# A minibinder against a bacterial helix-turn-helix protein

The target was a bacterial helix-turn-helix protein, or possibly one domain of it.

Target sequence: MENNDFYYTIWRKRRNVKLKEISQAIQISIPSLSRFERKKEINKDAYSYIKEKYDEFIKRYEMSEELCKKN

Starting binder, 82 residues: DDAESMKKREFRLSPDITMYVFRLKDGVLLIRIRHKDKVRLFMFQIGSPEARTILKNIVKYLKSVGYKMKLKELEEIIEEVN

Modelled complex:
């Protein structure tokens, strides 16, 4: 479901998840997440790290939804 | 192999607030809090340096939605899952 330039923003907004909430969950600053979502210039190592943590957050968010539905 | 022992613990904190605690195989805790239609997810590695900060953020969030929980109460809940 990662299709286009604004995948992360779309994923987040569809679920009414605020950047502050993600920031607190994975300990990455709101400005850094904002630049990442907008594909602004970011150091290559920082980009890779943020992508890894954001993808992990998404995976675990969706997994927790599925686990709650099986009740 | 008991899948039920590795699933979730559910804590109905109030009529509008439910907290779910999931322990993953890699030592990560997921804490999912549903308040009405809004869901917040917190996650941290057990024993990591950021764990206490994230627990404080959970307490702060619960207070913001109307549920007073002390940090020690949250720590006790998490210990039950571990």
């Amino acid at each position: 479901m990662e299709n286009n330039d604004f995948y992360y923003t779309i994923w987040r907004k569809r679920r009414n998840v605020k950047l502050k909430e993600i920031s607190q969950a994975i300990q990455i600053s709101i400005p850094s997440l904002s630049r990442f979502e907008r594909k602004k210039e970011i150091n290559k190592d920082a980009y890779s790290y943020i992508k890894e943590k954001y993808d992990e957050f998404i995976k675990r968010y969706e997994m927790s939804e599925e686990l709650c539905k099986k009740n | 192999d008991d899948a039920e022992s590795m699933k979730k613990r559910e804590f109905r904190l109030s009529p509008d607030i439910t907290m779910y605690v999931f322990r993953l195989k890699d030592g990560v805790l997921l804490i999912r809090i549903r308040h009405k239609d809004k869901v917040r997810l917190f996650m941290f590695q057990i024993g990591s340096p950021e764990a206490r900060t994230i627990l404080k953020n959970i307490v702060k969030y619960l207070k913001s939605v109307g549920y007073k929980m002390k940090l020690k109460e949250l720590e006790e809940i998490i210990e039950e899952v571990n």

The site on the target comprised a helical stretch from Glu56 to Cys68, nearby Asn71, and a second patch from Asn16 to Ile26. The binder met it mainly with four β-strands. All structures and outcomes here were computed by a prediction model, and none was measured. Each variant was made by editing the best binder so far, called the parent.

## The first, third and fourth strands

The first variant was Lys8Met/Val28Ile. Lys8, on the first strand, had hydrogen-bonded to target Asn71, and Val28, on the third, had rested against target Arg60. Of the two designs, the variant was the better predicted binder, and it became the parent. Met8 lay against Asn71, Ile28 stayed on Arg60, and binder Arg32 gained a hydrogen bond to the backbone of target Tyr61. Closer packing may have helped, though the edits could not be judged separately.

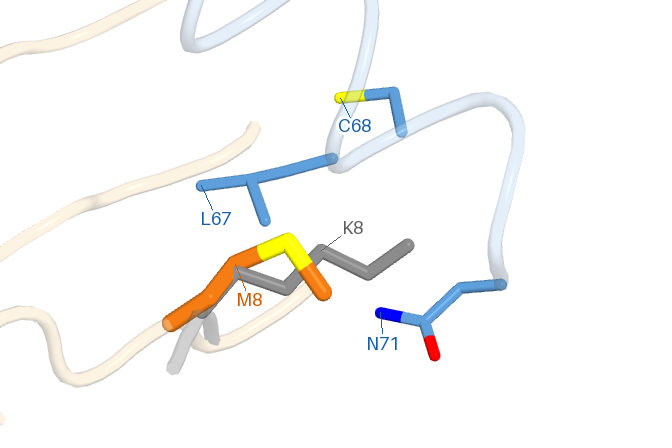
Lys8Met near target Leu67, Cys68 and Asn71, with the old side chain gray, the new one orange and target residues blue. Throughout, dashed lines are the polar contacts of just the one model drawn; the text counts only contacts that most of the models share.

Leu41Glu changed a fourth-strand residue that touched target Phe57, Arg60 and Tyr61. The variant was predicted to lose much of its affinity, and no reliable complex emerged. Burying a carboxylate against two aromatic rings probably cost more than the nearby arginine could repay.

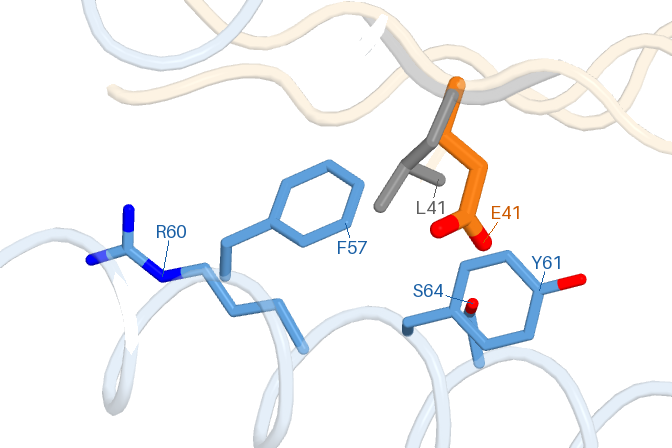
Leu41Glu, overlaid on the parent's pose, with target Phe57, Arg60, Tyr61 and Ser64.

In Ala3Met/Arg40Tyr, the loop alanine had only grazed target Met63, while the fourth-strand arginine had lain along target Glu21 and hydrogen-bonded to Gln24. For this pair, predicted binding was lower, and the binder's placement was uncertain. Losing a positive, flexible hydrogen-bond donor beside a glutamate was a plausible cause, although Met3 may have contributed.

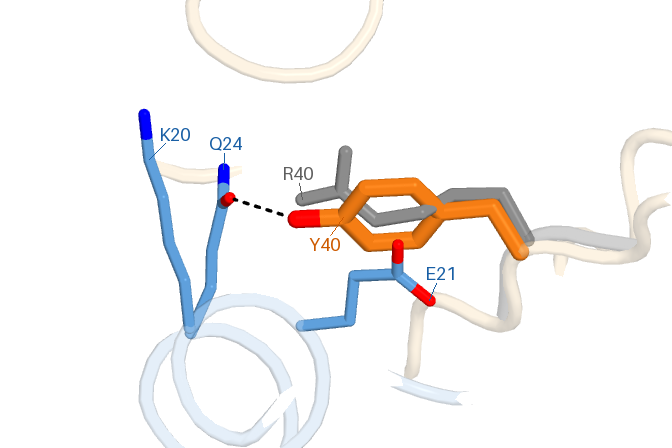
Arg40Tyr beside target Lys20, Glu21 and Gln24.

## The face toward target Met63, Ser64 and Cys68

Asp2Tyr/Tyr20Val replaced a loop residue touching target Met63 and a second-strand residue touching target Cys68. The combination appeared detrimental to modelled binding. Tyr2 lay against target Lys59 instead, and Val20 still reached Cys68. Binder Arg32 also met Cys68 but lost its bond to the Tyr61 backbone, perhaps because the smaller valine let it shift.

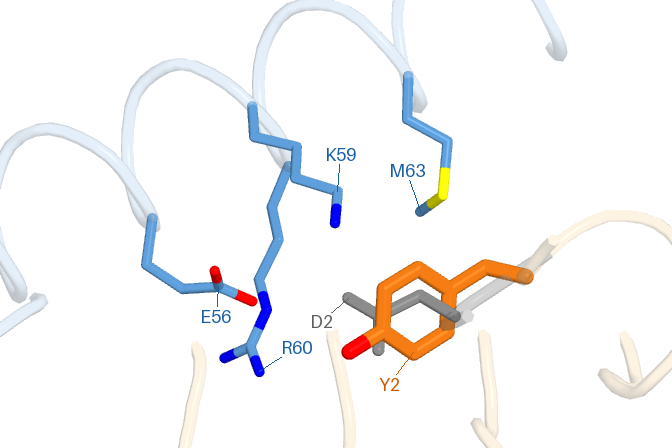
Asp2Tyr with target Glu56, Lys59, Arg60 and Met63.

Next came Phe22Met/Arg32Ile. Phe22, on the second strand, had covered target Ser64, Leu67 and Cys68. Arg32, on the third, had touched target Ser64 and Glu65 and hydrogen-bonded to Ser64 and the Tyr61 backbone. The parent was by far the better predicted binder, and the variant could not be placed with confidence. Isoleucine's side chain cannot form those bonds, and methionine lacks the flat ring, so either loss could have mattered.

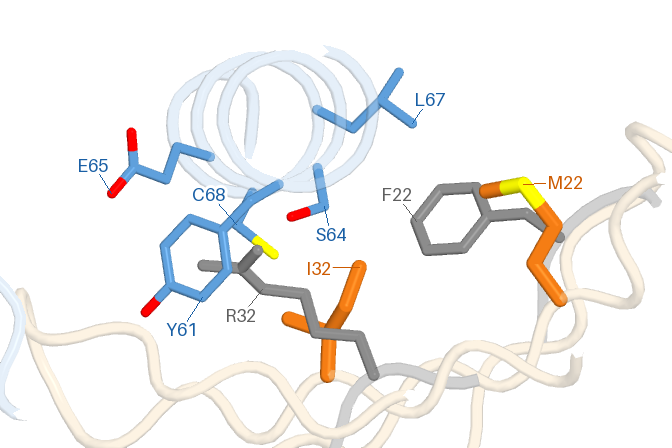
Phe22Met/Arg32Ile facing target Tyr61, Ser64, Glu65, Leu67 and Cys68.

Arg32Tyr/Asn57Tyr changed the same hydrogen-bonding arginine, together with a residue in the binder's first helix that just brushed target Gln24. Affinity was expected to fall sharply, and there was no dependable pose. As with isoleucine, the missing guanidinium group was a likely cause, since a single hydroxyl could hardly replace its several donors.

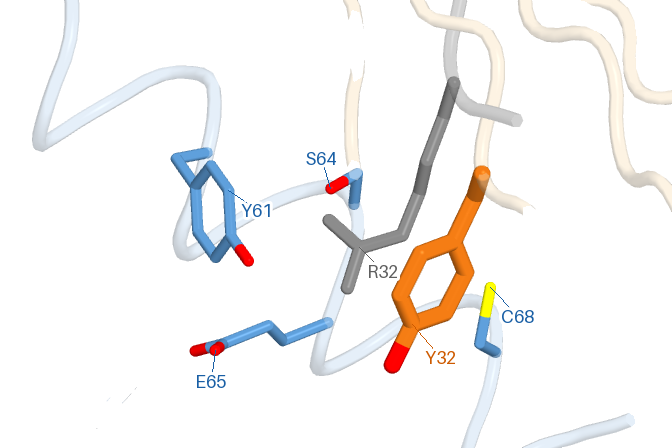
Arg32Tyr with target Tyr61, Ser64, Glu65 and Cys68.

## Around target Phe57 and Arg60

In Leu30Met/Ile54Val, the third-strand leucine had pressed on target Arg60, and the first-helix isoleucine had skimmed target Gln27. Computed binding was lower. Both replacements kept those contacts, but two hydrogen bonds to the target backbone disappeared, from binder Arg32 to Tyr61 and from binder Lys38 to Asn16. This suggested a small shift in how the sheet sat.

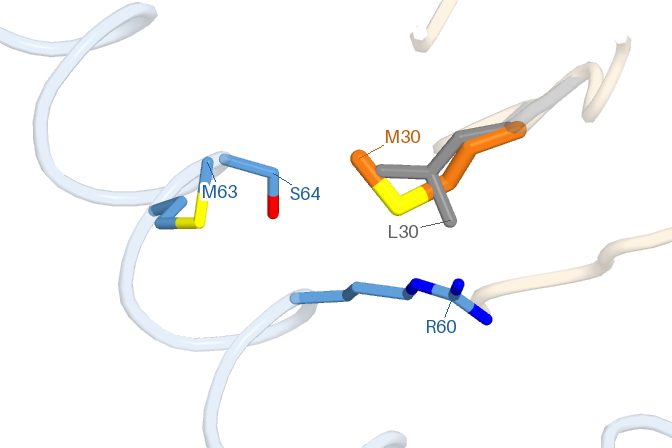
Leu30Met beside target Arg60, Met63 and Ser64.

Met43Trp enlarged a fourth-strand residue that touched target Ala25, Phe57 and Arg60. The edit appeared beneficial to predicted binding and was carried forward. Tryptophan kept all three partners and added target Ile26 and Glu56, although binder Phe22 lost touch with Cys68. The broad indole probably filled the space between the two target patches more completely.

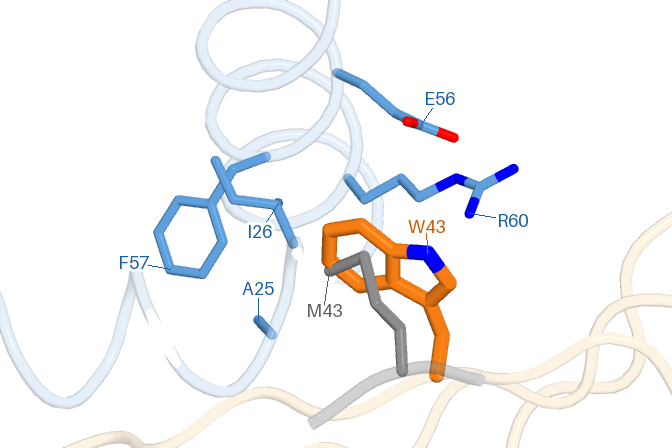
Met43Trp among target Ala25, Ile26, Glu56, Phe57 and Arg60.

Tyr20Glu/Leu41Lys put charges where tyrosine had touched target Cys68 and leucine had touched target Phe57, Arg60 and Tyr61. The parent was predicted to bind far better, and the variant found no convincing pose. Together with Leu41Glu, this suggested that position 41 disfavored either charge, though Glu20 may have shared the blame.

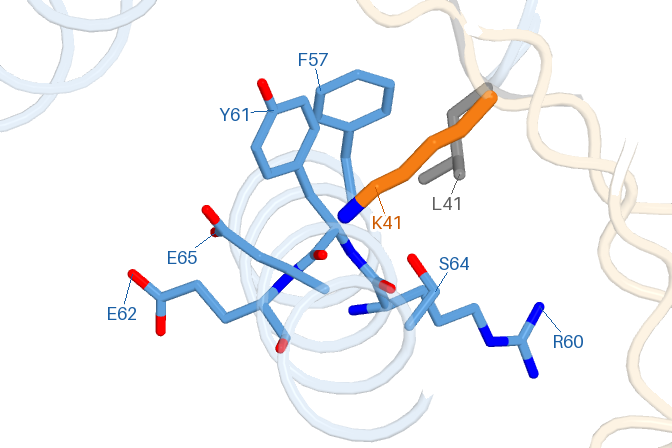
Leu41Lys, overlaid on the parent's pose, with target Phe57, Arg60, Tyr61, Glu62, Ser64 and Glu65.

Ile17Thr/Leu24Glu altered two second-strand residues. Ile17 had no consistent target contact, and Leu24 leaned on target Met63. The variant was predicted to gain affinity and became the parent. Thr17 likewise had no regular partner, while Glu24 lay against target Arg60 and formed a salt bridge with it. That charge pairing was the likelier source of the gain, which came even as binder Trp43 lost contact with Glu56.

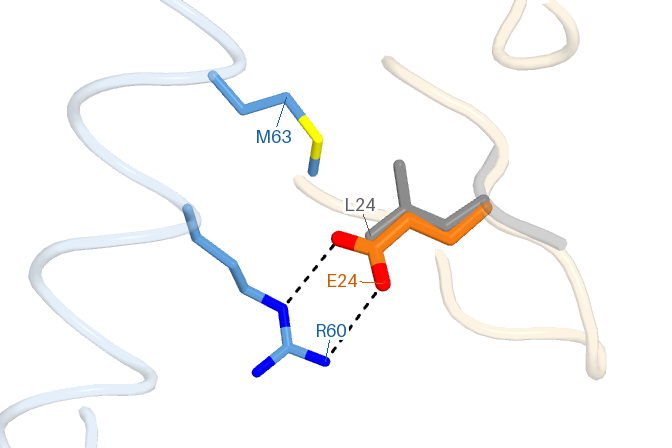
Leu24Glu near target Arg60 and Met63.

Glu24Leu/Ile28Thr exchanged the glutamate paired with target Arg60 and an isoleucine that by then only brushed that arginine. For this variant, modelled binding was lower. Leu24 returned to Met63, Thr28 remained marginal, and binder Met8 lost a contact with target Cys68. The result supported a role for the salt bridge, although Thr28 prevented a clean test.

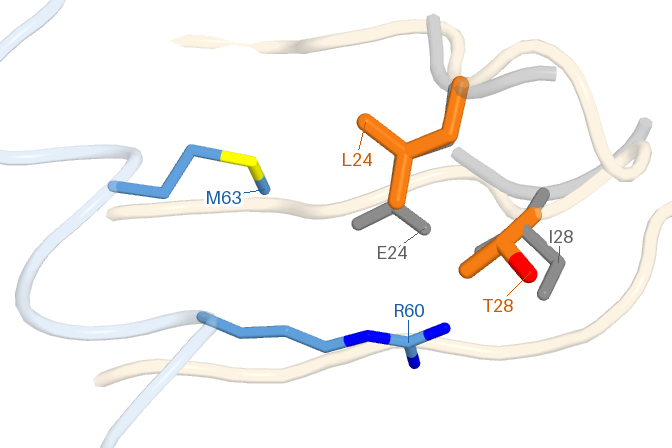
Glu24Leu/Ile28Thr with target Arg60 and Met63.

## The fourth strand and the rest of the sheet

In Leu41Phe/Trp43Gln, the leucine had touched target Phe57, Arg60 and Tyr61, and the tryptophan target Ala25, Ile26, Phe57 and Arg60. The pair appeared strongly detrimental to predicted binding. Phe41 kept only the two aromatic partners, and Gln43 only Ala25. A few contacts formed elsewhere, but binder Met8 left Cys68 and Asn71, and binder Lys38 lost its bond to Asn16. Uncovering the hydrophobic surface beneath the indole probably accounted for much of the drop.

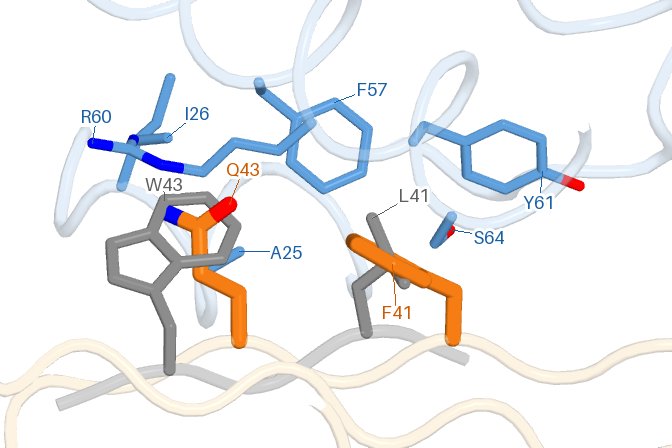
Leu41Phe/Trp43Gln with target Ala25, Ile26, Phe57, Arg60, Tyr61 and Ser64.

Phe22Met/Trp43Met replaced the ring on target Ser64 and Leu67 as well as the indole spanning the two patches. The parent was much the better predicted binder. Met22 kept both partners, but Met43 missed Ile26, and the bond from binder Arg32 to the Tyr61 backbone was among the other losses. Flexible methionines presumably filled these spaces less snugly than rigid rings.

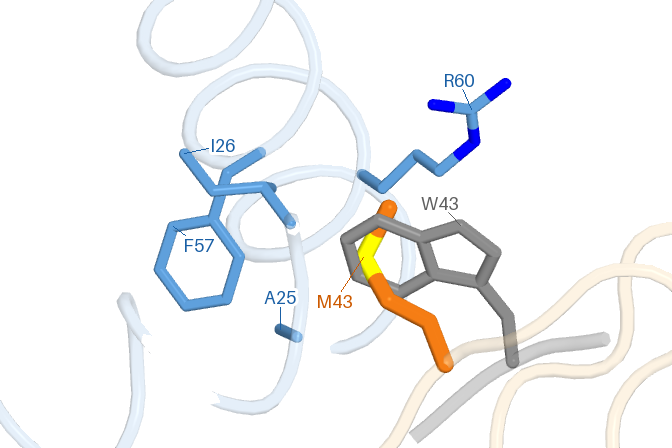
Trp43Met beside target Ala25, Ile26, Phe57 and Arg60.

Glu24Ile/Leu30Phe changed two residues resting on target Arg60, the first also through a salt bridge. The variant was expected to lose a great deal of affinity. Ile24 only grazed target Met63 and Leu67, while Phe30 spread over Arg60, Met63 and Ser64. Binder Phe22 lost Ser64, and Arg32 lost its backbone bond. With the charge pair gone, the bulkier ring may also have displaced its neighbors.

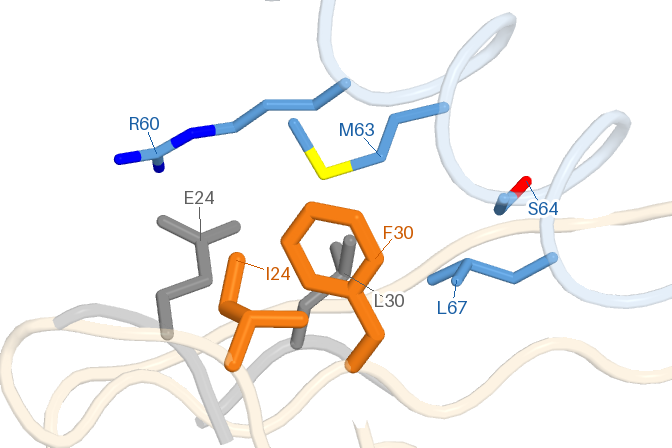
Glu24Ile/Leu30Phe with target Arg60, Met63, Ser64 and Leu67.

Leu41Ile/Glu76Lys combined a change at the leucine on target Phe57, Arg60 and Tyr61 with one in the binder's second helix, which had no steady target contact. Predicted binding was higher, and both edits were kept. Ile41 touched the same three residues, and Lys76 gained no steady partner, so the contacts did not explain the gain. Isoleucine's preference for β-strands or the change in net charge could have contributed.

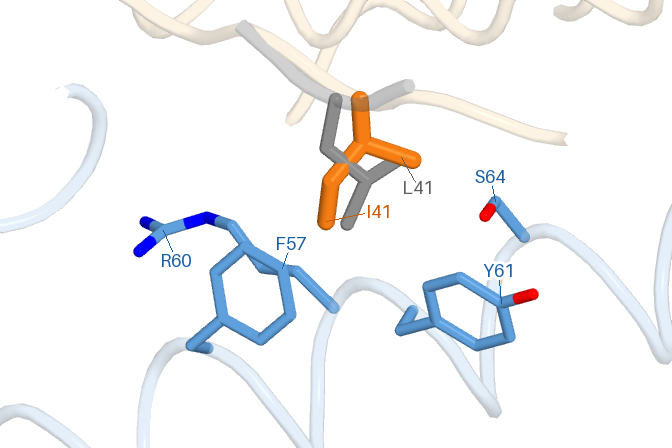
Leu41Ile against target Phe57, Arg60, Tyr61 and Ser64.

Phe22Thr/Trp43Met shrank the side chain on target Ser64 and Leu67 and the one on target Ala25, Ile26, Phe57 and Arg60. It appeared highly detrimental to computed binding, and no trustworthy pose remained. As with the double methionine, removing both rings probably left too little well-fitted hydrophobic surface.

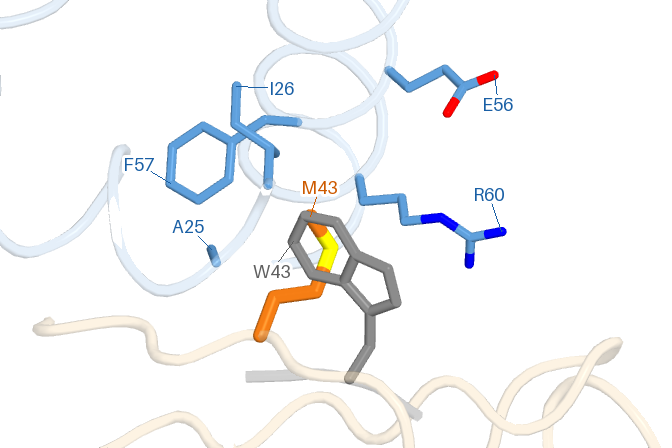
Trp43Met with target Ala25, Ile26, Glu56, Phe57 and Arg60.

## What the target wants from a binder

The best design was the Leu41Ile/Glu76Lys variant, which also carried Lys8Met, Ile17Thr, Leu24Glu, Val28Ile and Met43Trp. Its interface was modelled with confidence, and it was predicted to bind far better than the starting design.

Final sequence: DDAESMKMREFRLSPDTTMYVFREKDGILLIRIRHKDKVRIFWFQIGSPEARTILKNIVKYLKSVGYKMKLKELEKIIEEVN

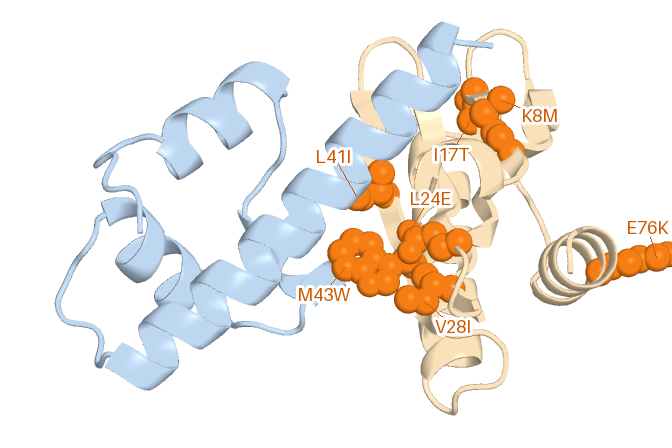
The final complex, with the target pale blue, the binder pale orange and side chains that differ from the start as orange spheres.

The predictions favored a hydrophobic fourth strand over target Phe57 and Tyr61, with a branched aliphatic residue at binder position 41 and tryptophan at 43 reaching target Ala25 and Ile26. These two positions had the clearest evidence, since each was also edited alone. Further along the target helix, the favored binder kept Phe22 on Ser64 and Leu67, with Tyr20 and Met8 on Cys68.

Around this core, the predictions favored matched polar partners. Binder Glu24 paired with target Arg60, which binder Leu30 also covered. Binder Arg32 hydrogen-bonded to target Ser64 and the Tyr61 backbone, and binder Lys38 and Arg40 met target Glu21 and Gln24.

The changes to avoid were a charge at binder position 41, smaller side chains at 22 and 43, loss of the acid at 24, and replacement of Leu30, Arg32 or Arg40. Most of these were tested only in pairs, so the predicted cost of each remained uncertain.